# Side-chain mutations in a minibinder directed at TsaB

The target is bacterial TsaB, the tRNA (adenosine(37)-N6)-threonylcarbamoyltransferase complex dimerization subunit type 1.

Target sequence: MFLFINTSENKKLTAALVSDKRAVLDKINLEINQNHSEKLLPAVEKILKRNKIVLKDLAGVGVAAGPGSFTGVRVGVAATNALGFALDIPVVGVKCEKGKNLIREAFGNFEAGKFSRPAMPVYKI

Starting binder sequence: MEKRFKFDGKEITLDELKEMIQAYVKMVEAEAAGKKATFTFKGRTYKSAEELEKALKKAMLAILETADPEEMARLLAEFAAHYERIVAALQQ

Modelled complex:
């Protein structure tokens, strides 16, 4: 079971749950007003609870690494790295690009073994 | 109004967790430089970065499961500030 987080937009927050077979099992999209830090972990808790799993059931976390909302990307990357560190699971950051399926790319990187590094924000360059 | 979180049979505050994160970073950096460092906290002495890491992961997980959103924002900001140093030290 894999979690995907997208906080790269100022007005939107996404949390998605992806199966080991690459299926998006559930997704939460929240309309927000730049309060990503207040909304992110409650959204993660909600998606896990309604799918009857706990944090320890996660095998990996993917995140939209930007470019995008400066504050939003930082919150998402920080949460992903904290989860990966605390749970001892791999993390993947994926670059936001027009038309790109970020969830598919994150899962592809997990399968290719490109996940042992912490997620890094794209905007810091 | 400091909220306390369970840590290794004891309780800690968010400020105390920040101290553990800072100590962990310094221990990782010291070990990367071929030096030894220790950290003593609430009667326990951690003699390696690996030993402190195990305890830190448990404390962070407990906080990630139970903290309110404001406490979480502070934890995430503190962790992010130090995690980049941890990665840099490990890549040396």
């Amino acid at each position: 079971m894999f979690l995907f987080i997208n906080t790269s937009e100022n007005k939107k927050l996404t949390a998605a749950l992806v199966s080991d077979k690459r299926a998006v099992l559930d997704k939460i999209n929240l309309e927000i007003n730049q309060n990503h830090s207040e909304k992110l972990l409650p959204a993660v808790e909600k998606i896990l609870k309604r799918n009857k799993i706990v944090l320890k059931d996660l095998a990996g976390v993917g995140v939209a690494a930007g470019p995008g909302s400066f504050t939003g990307v930082r919150v998402g990357v920080a949460a992903t790295n904290a989860l990966g560190f605390a749970l001892d699971i791999p993390v993947v950051g994926v670059k936001c690009e027009k038309g790109k399926n970020l969830i598919r790319e994150a899962f592809g990187n997990f399968e290719a073994g490109k996940f042992s590094r912490p997620a890094m924000p794209v905007y810091k360059i | 109004m400091e909220k306390r979180f369970k840590f290794d049979g004891k309780e800690i505050t968010l400020d105390e967790l920040k101290e553990m994160i800072q100590a962990y970073v310094k221990m990782v950096e010291a070990e990367a430089a071929g030096k030894k460092a220790t950290f003593t906290f609430k009667g326990r002495t951690y003699k390696s970065a690996e030993e402190l890491e195990k305890a830190l992961k448990k404390a962070m997980l407990a906080i990630l499961e139970t903290a309110d959103p404001e406490e979480m924002a502070r934890l995430l900001a503190e962790f992010a500030a130090h995690y980049e140093r941890i990665v840099a030290a490990l890549q040396q």

Every structure described here, and every gain or loss in binding, is a computational prediction rather than a measurement.

## 1. L64F and Y83N

With L64F and Y83N, predicted binding is reduced relative to the starting design. In helix 2, F64 extends the leucine's contact with target L83 to L55, A82 and A86. In helix 3, however, Y83 rests against target N81 and P118, whereas N83 only grazes A78, N81 and P121. Binder P69 also leaves target E38. Losing the large side chain at 83 may outweigh anything the phenylalanine adds.

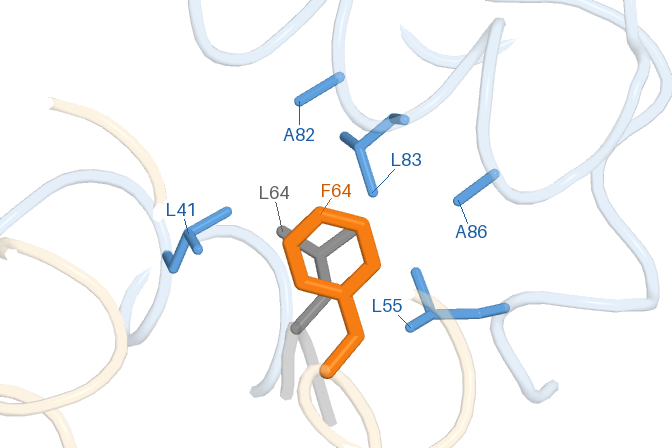
L64F beside target L41, L55, A82, L83 and A86, with the old side chain gray, the new one orange and target residues blue. Each close-up shows one of several predicted models, with close polar atoms joined by dashes; the description keeps to bonds found in a majority of the models.

## 2. K57R and L76V

K57R and L76V give a predicted gain, and this variant becomes the current lead. In helix 2, R57 preserves the lysine's salt bridge to target D88 and its contact with F85 and A86, while adding a hydrogen bond to the F85 backbone. In helix 3, V76 touches target A82 as well as A78 and A79. Binder M60 gains target A86, although P69 loses E38. Both arginine's richer hydrogen bonding and valine's compact fit against the alanines could contribute.

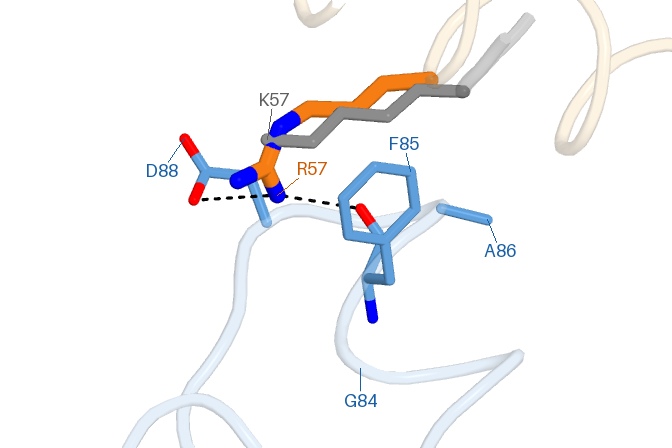
K57R with target G84, F85, A86 and D88.

## 3. F39Y, L61I and A67G

Computed binding goes down with F39Y, L61I and A67G. In helix 2, I61 keeps the leucine's contacts with target K56 and L87 but exchanges L55 for A86, and binder V76 loses target A82. Strand position 39 stays off the interface, while loop position 67, previously out of contact, now brushes target E45. Altered packing or a more flexible loop might explain the loss.

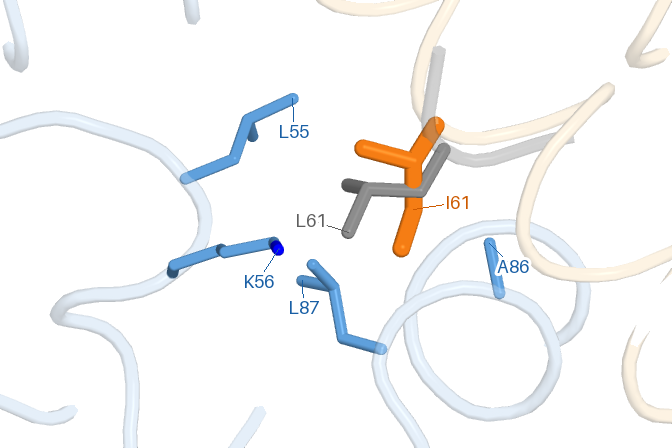
L61I with target L55, K56, A86 and L87.

## 4. K3R and L61I

The variant carrying K3R and L61I is inferior by the score. Loop position 3 has no lasting contact with the target in either form. I61 meets target A86 and L87 but gives up L55 and K56, and binder V76 again loses target A82. The isoleucine is a plausible cause, although it is not tested alone.

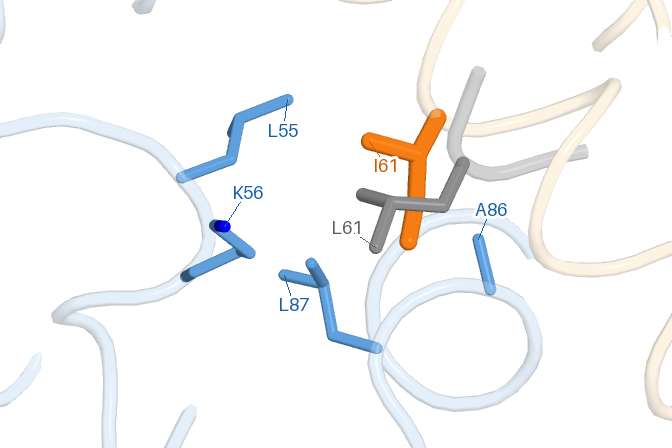
L61I among target L55, K56, A86 and L87.

## 5. Y24S and M72V

Y24S with M72V produces a large predicted loss. In the current lead, Y24 of helix 1 lies against target F85, and M72 of helix 3 just reaches target L41. The variant cannot be placed reliably, so its contacts are unknown. Both side chains become shorter, and removing the tyrosine ring may deprive target F85 of an aromatic partner.

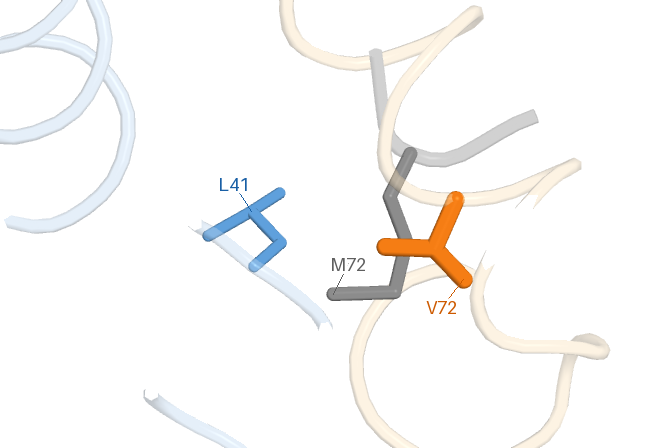
M72V near target L41.

## 6. E53G, R57D and L61Y

Predicted binding is greatly reduced by E53G, R57D and L61Y, all in helix 2, and no dependable binding geometry emerges. Glycine removes a side chain that touches target F85 and may weaken the helix. Aspartate puts a negative charge where R57 pairs with target D88. Tyrosine may be too bulky for the leucine's place among target L55, K56 and L87. Any of these could be damaging.

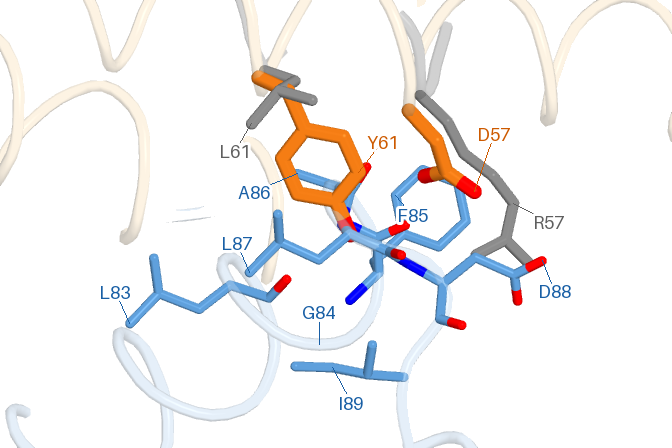
R57D and L61Y, overlaid on the earlier design's pose, with target L83, G84, F85, A86, L87, D88 and I89.

## 7. L61I, M72Q and A80D

Computed binding goes up with L61I, M72Q and A80D, and all three pass into the current lead. In helix 3, Q72 sits more fully against target L41 than the methionine does. D80 retains the alanine's contact with target A78 and adds a salt bridge to R74. I61 shows the same contacts as in variant 4, again with binder V76 losing target A82. That comparison suggests the gain comes from position 72, position 80 or both.

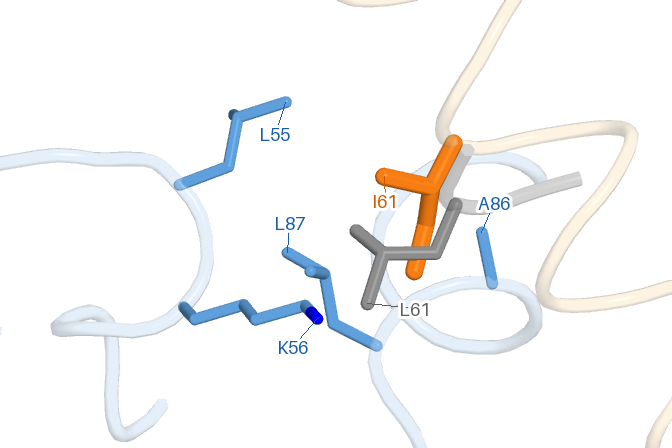
L61I alongside target L55, K56, A86 and L87.

## 8. A73V and Y83L

A73V and Y83L yield a variant that is superior by the score and becomes the current lead. V73 keeps the alanine's contact with target S37. Where the tyrosine now touches only target N81, L83 also reaches P121. Further contacts appear: binder V87 meets target P121, Q91 meets M120, and E65 forms a hydrogen bond to the L55 backbone. Leucine may let helix 3 settle closer to this proline-containing target loop, though the valine could share the credit.

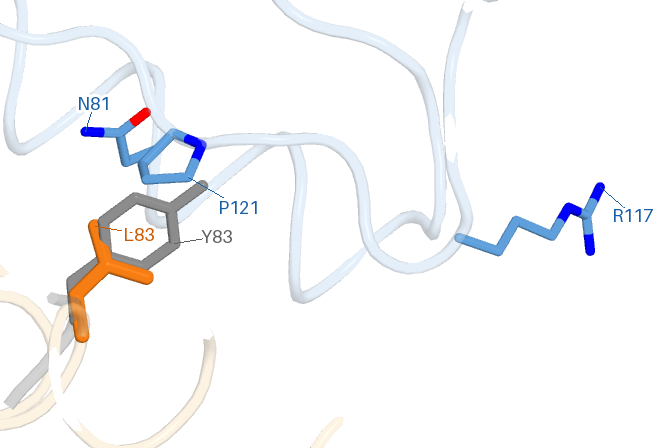
Y83L with target N81, R117 and P121.

## 9. H82Y and L83R

Computed binding falls sharply with H82Y and L83R, and the model finds no trustworthy arrangement for the complex. Binder H82 has no persistent target contact to lose, but its neighbor L83 lies against target N81 and P121. A long, charged side chain may suit that spot poorly, although an indirect effect of the tyrosine remains possible.

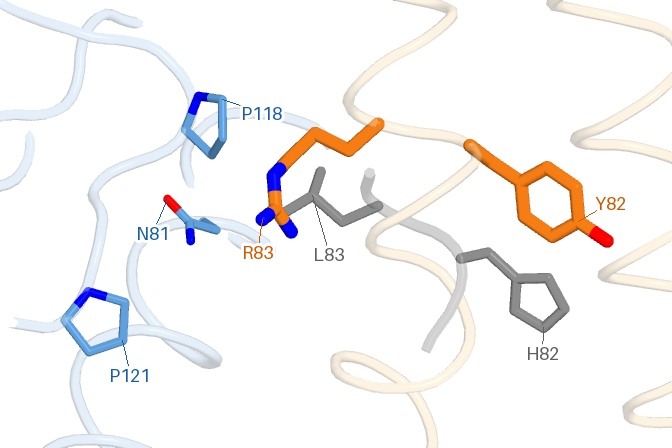
L83R and H82Y with target N81, P118 and P121.

## 10. F39Y and L83R

Pairing F39Y with L83R gives a predicted loss. Position 39 remains away from the target, and R83 keeps the leucine's contacts with target N81 and P121. Binder F79 gains target N81, but E65 loses its hydrogen bond to the L55 backbone and L90 leaves P118. Arginine can therefore occupy the site, perhaps at the cost of partly burying a charge that has no salt-bridge partner.

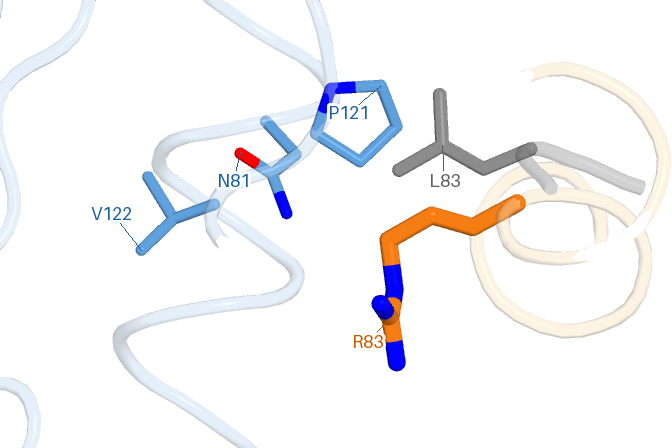
L83R with target N81, P121 and V122.

## 11. E65I, E84V and Q91M

After E65I, E84V and Q91M, predicted binding is much reduced and the binder's position is uncertain. In the current lead, E65 touches target L55 and hydrogen-bonds to its backbone, E84 skims target Y123, and Q91 rests on target M120. Isoleucine's side chain cannot make that hydrogen bond, and all three mutations replace polar groups with nonpolar ones. Their individual effects cannot be separated.

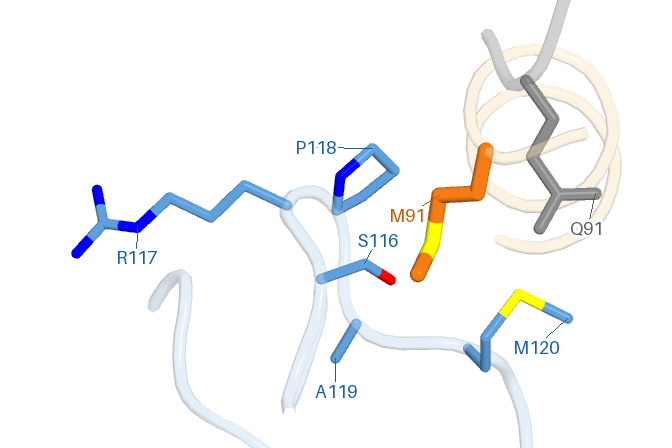
Q91M, superposed on the earlier design's pose, with target S116, R117, P118, A119 and M120.

## 12. F7Y

F7Y alone improves predicted binding and is carried into the current lead. Neither ring at this position in strand 1 makes steady contact with the target, and the only interface change is that binder E65 loses its hydrogen bond to the target L55 backbone. The contacts do not explain the gain, but that bond appears dispensable.

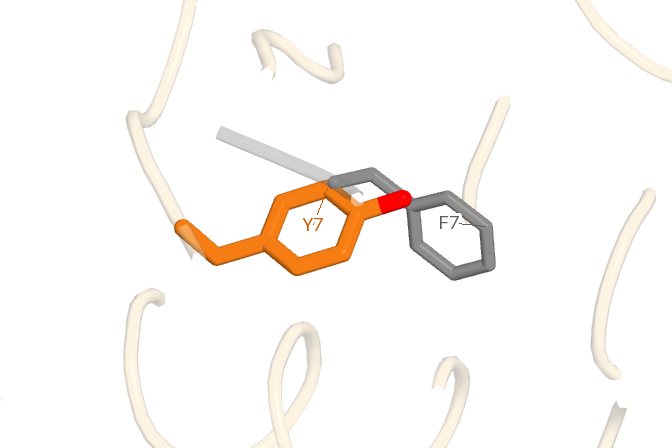
F7Y, with the old binder overlaid on the new pose and no target residue close enough to draw.

## 13. L83R and Q91E

The combination of L83R and Q91E is inferior by the score. R83 adds target P118 to the leucine's contacts with N81 and P121, but E91 loses the glutamine's hold on target M120. Binder V87 shifts from target P121 to P118, and V76 loses A82. The new charges may unsettle helix 3. Every variant containing R83 loses ground, though each has a second mutation.

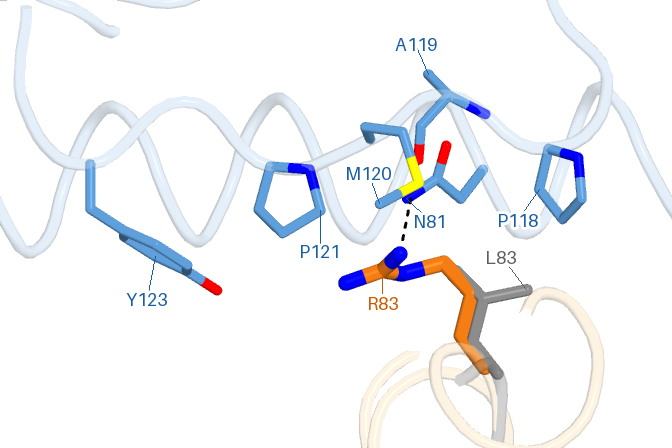
L83R with target N81, P118, A119, M120, P121 and Y123.

## 14. R57F and V87I

A large predicted loss follows R57F and V87I, with no reliable model of the complex. Phenylalanine can reproduce neither the arginine's salt bridge to target D88 nor its hydrogen bond to the F85 backbone. Isoleucine adds bulk where V87 meets target P121. The missing polar interactions offer a ready explanation, but crowding at 87 could also matter.

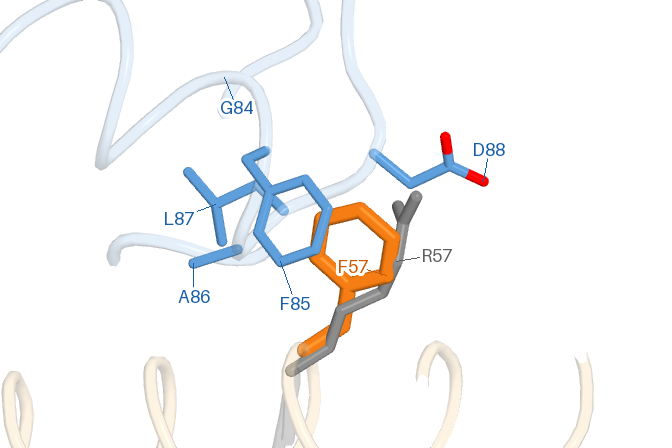
R57F, placed on the earlier design's pose, with target G84, F85, A86, L87 and D88.

## 15. Q72E and V87I

Computed binding drops steeply with Q72E and V87I, again leaving the binder's placement unresolved. Q72 lies against target L41, and glutamate would bring a negative charge to that nonpolar contact, near target E38. Because V87I is shared with variant 14, the fit against target P121 may tolerate little extra volume, although neither variant isolates it.

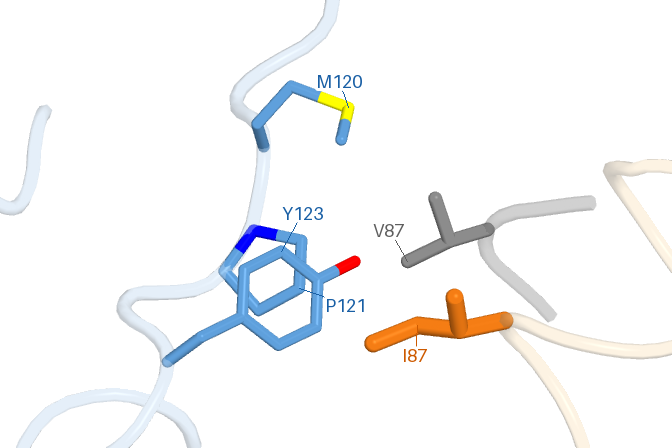
V87I, overlaid on the earlier design's pose, with target M120, P121 and Y123.

## 16. V76T, H82Y and Q91E

Predicted binding is reduced with V76T, H82Y and Q91E. T76 keeps target A79 and A82 but loses A78, and its hydroxyl may suit these methyl groups less well than valine does. Position 82 stays out of contact. As in variant 13, E91 loses target M120, and here both binder L83 and V87 shift from target P121 to P118. This recurrence suggests that glutamate at 91 disturbs the end of helix 3.

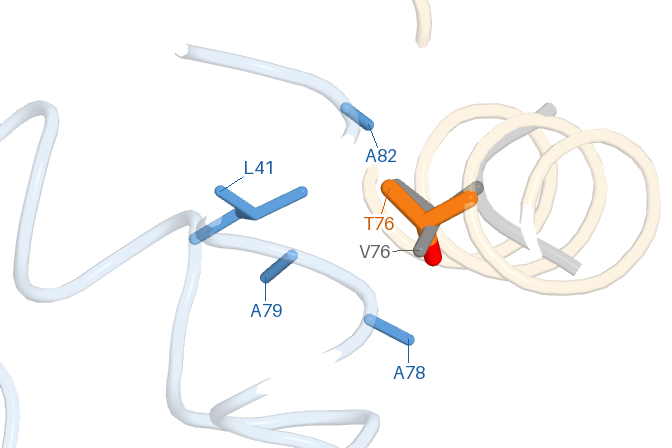
V76T with target L41, A78, A79 and A82.

## The final design and what the predictions favor

The best design is variant 12, which carries F7Y, K57R, L61I, M72Q, A73V, L76V, A80D and Y83L. It is far superior to the start by the score, and its interface is predicted with confidence.

Final binder sequence: MEKRFKYDGKEITLDELKEMIQAYVKMVEAEAAGKKATFTFKGRTYKSAEELEKALRKAMIAILETADPEEQVRLVAEFDAHLERIVAALQQ

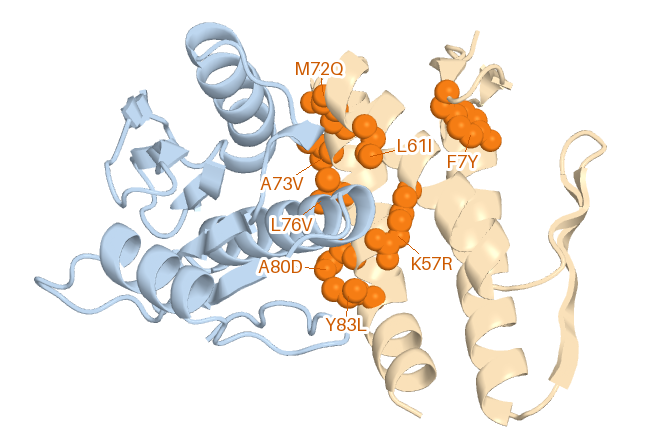
The final complex, with the target pale blue, the binder pale orange and side chains that differ from the start shown as orange spheres.

The predictions favor nonpolar coverage of the target helix running from A78 to L87. Binder Y24, E53, L56, M60 and F79 surround target F85, compact V76 fits against its neighboring alanines, and an aliphatic residue at 61 covers target L87. At the edge of this patch, arginine at 57 engages both target D88 and the F85 backbone.

Along helix 3, the favored residues are neutral glutamine at 72 against target L41, valine at 73 against S37, leucine at 83 and valine at 87 against P121, and glutamine at 91 against M120. Aspartate at 80 touches target A78, although its salt bridge to R74 is absent from the final model. Tyrosine at 7 helps without touching the target.

The predictions argue against acidic or aromatic residues at 57, charge at 72, 83 or 91, a small residue at 24, a polar one at 76 and extra bulk at 87. Each of these cautions rests on variants with several mutations, so it is an inference about the position rather than an isolated effect.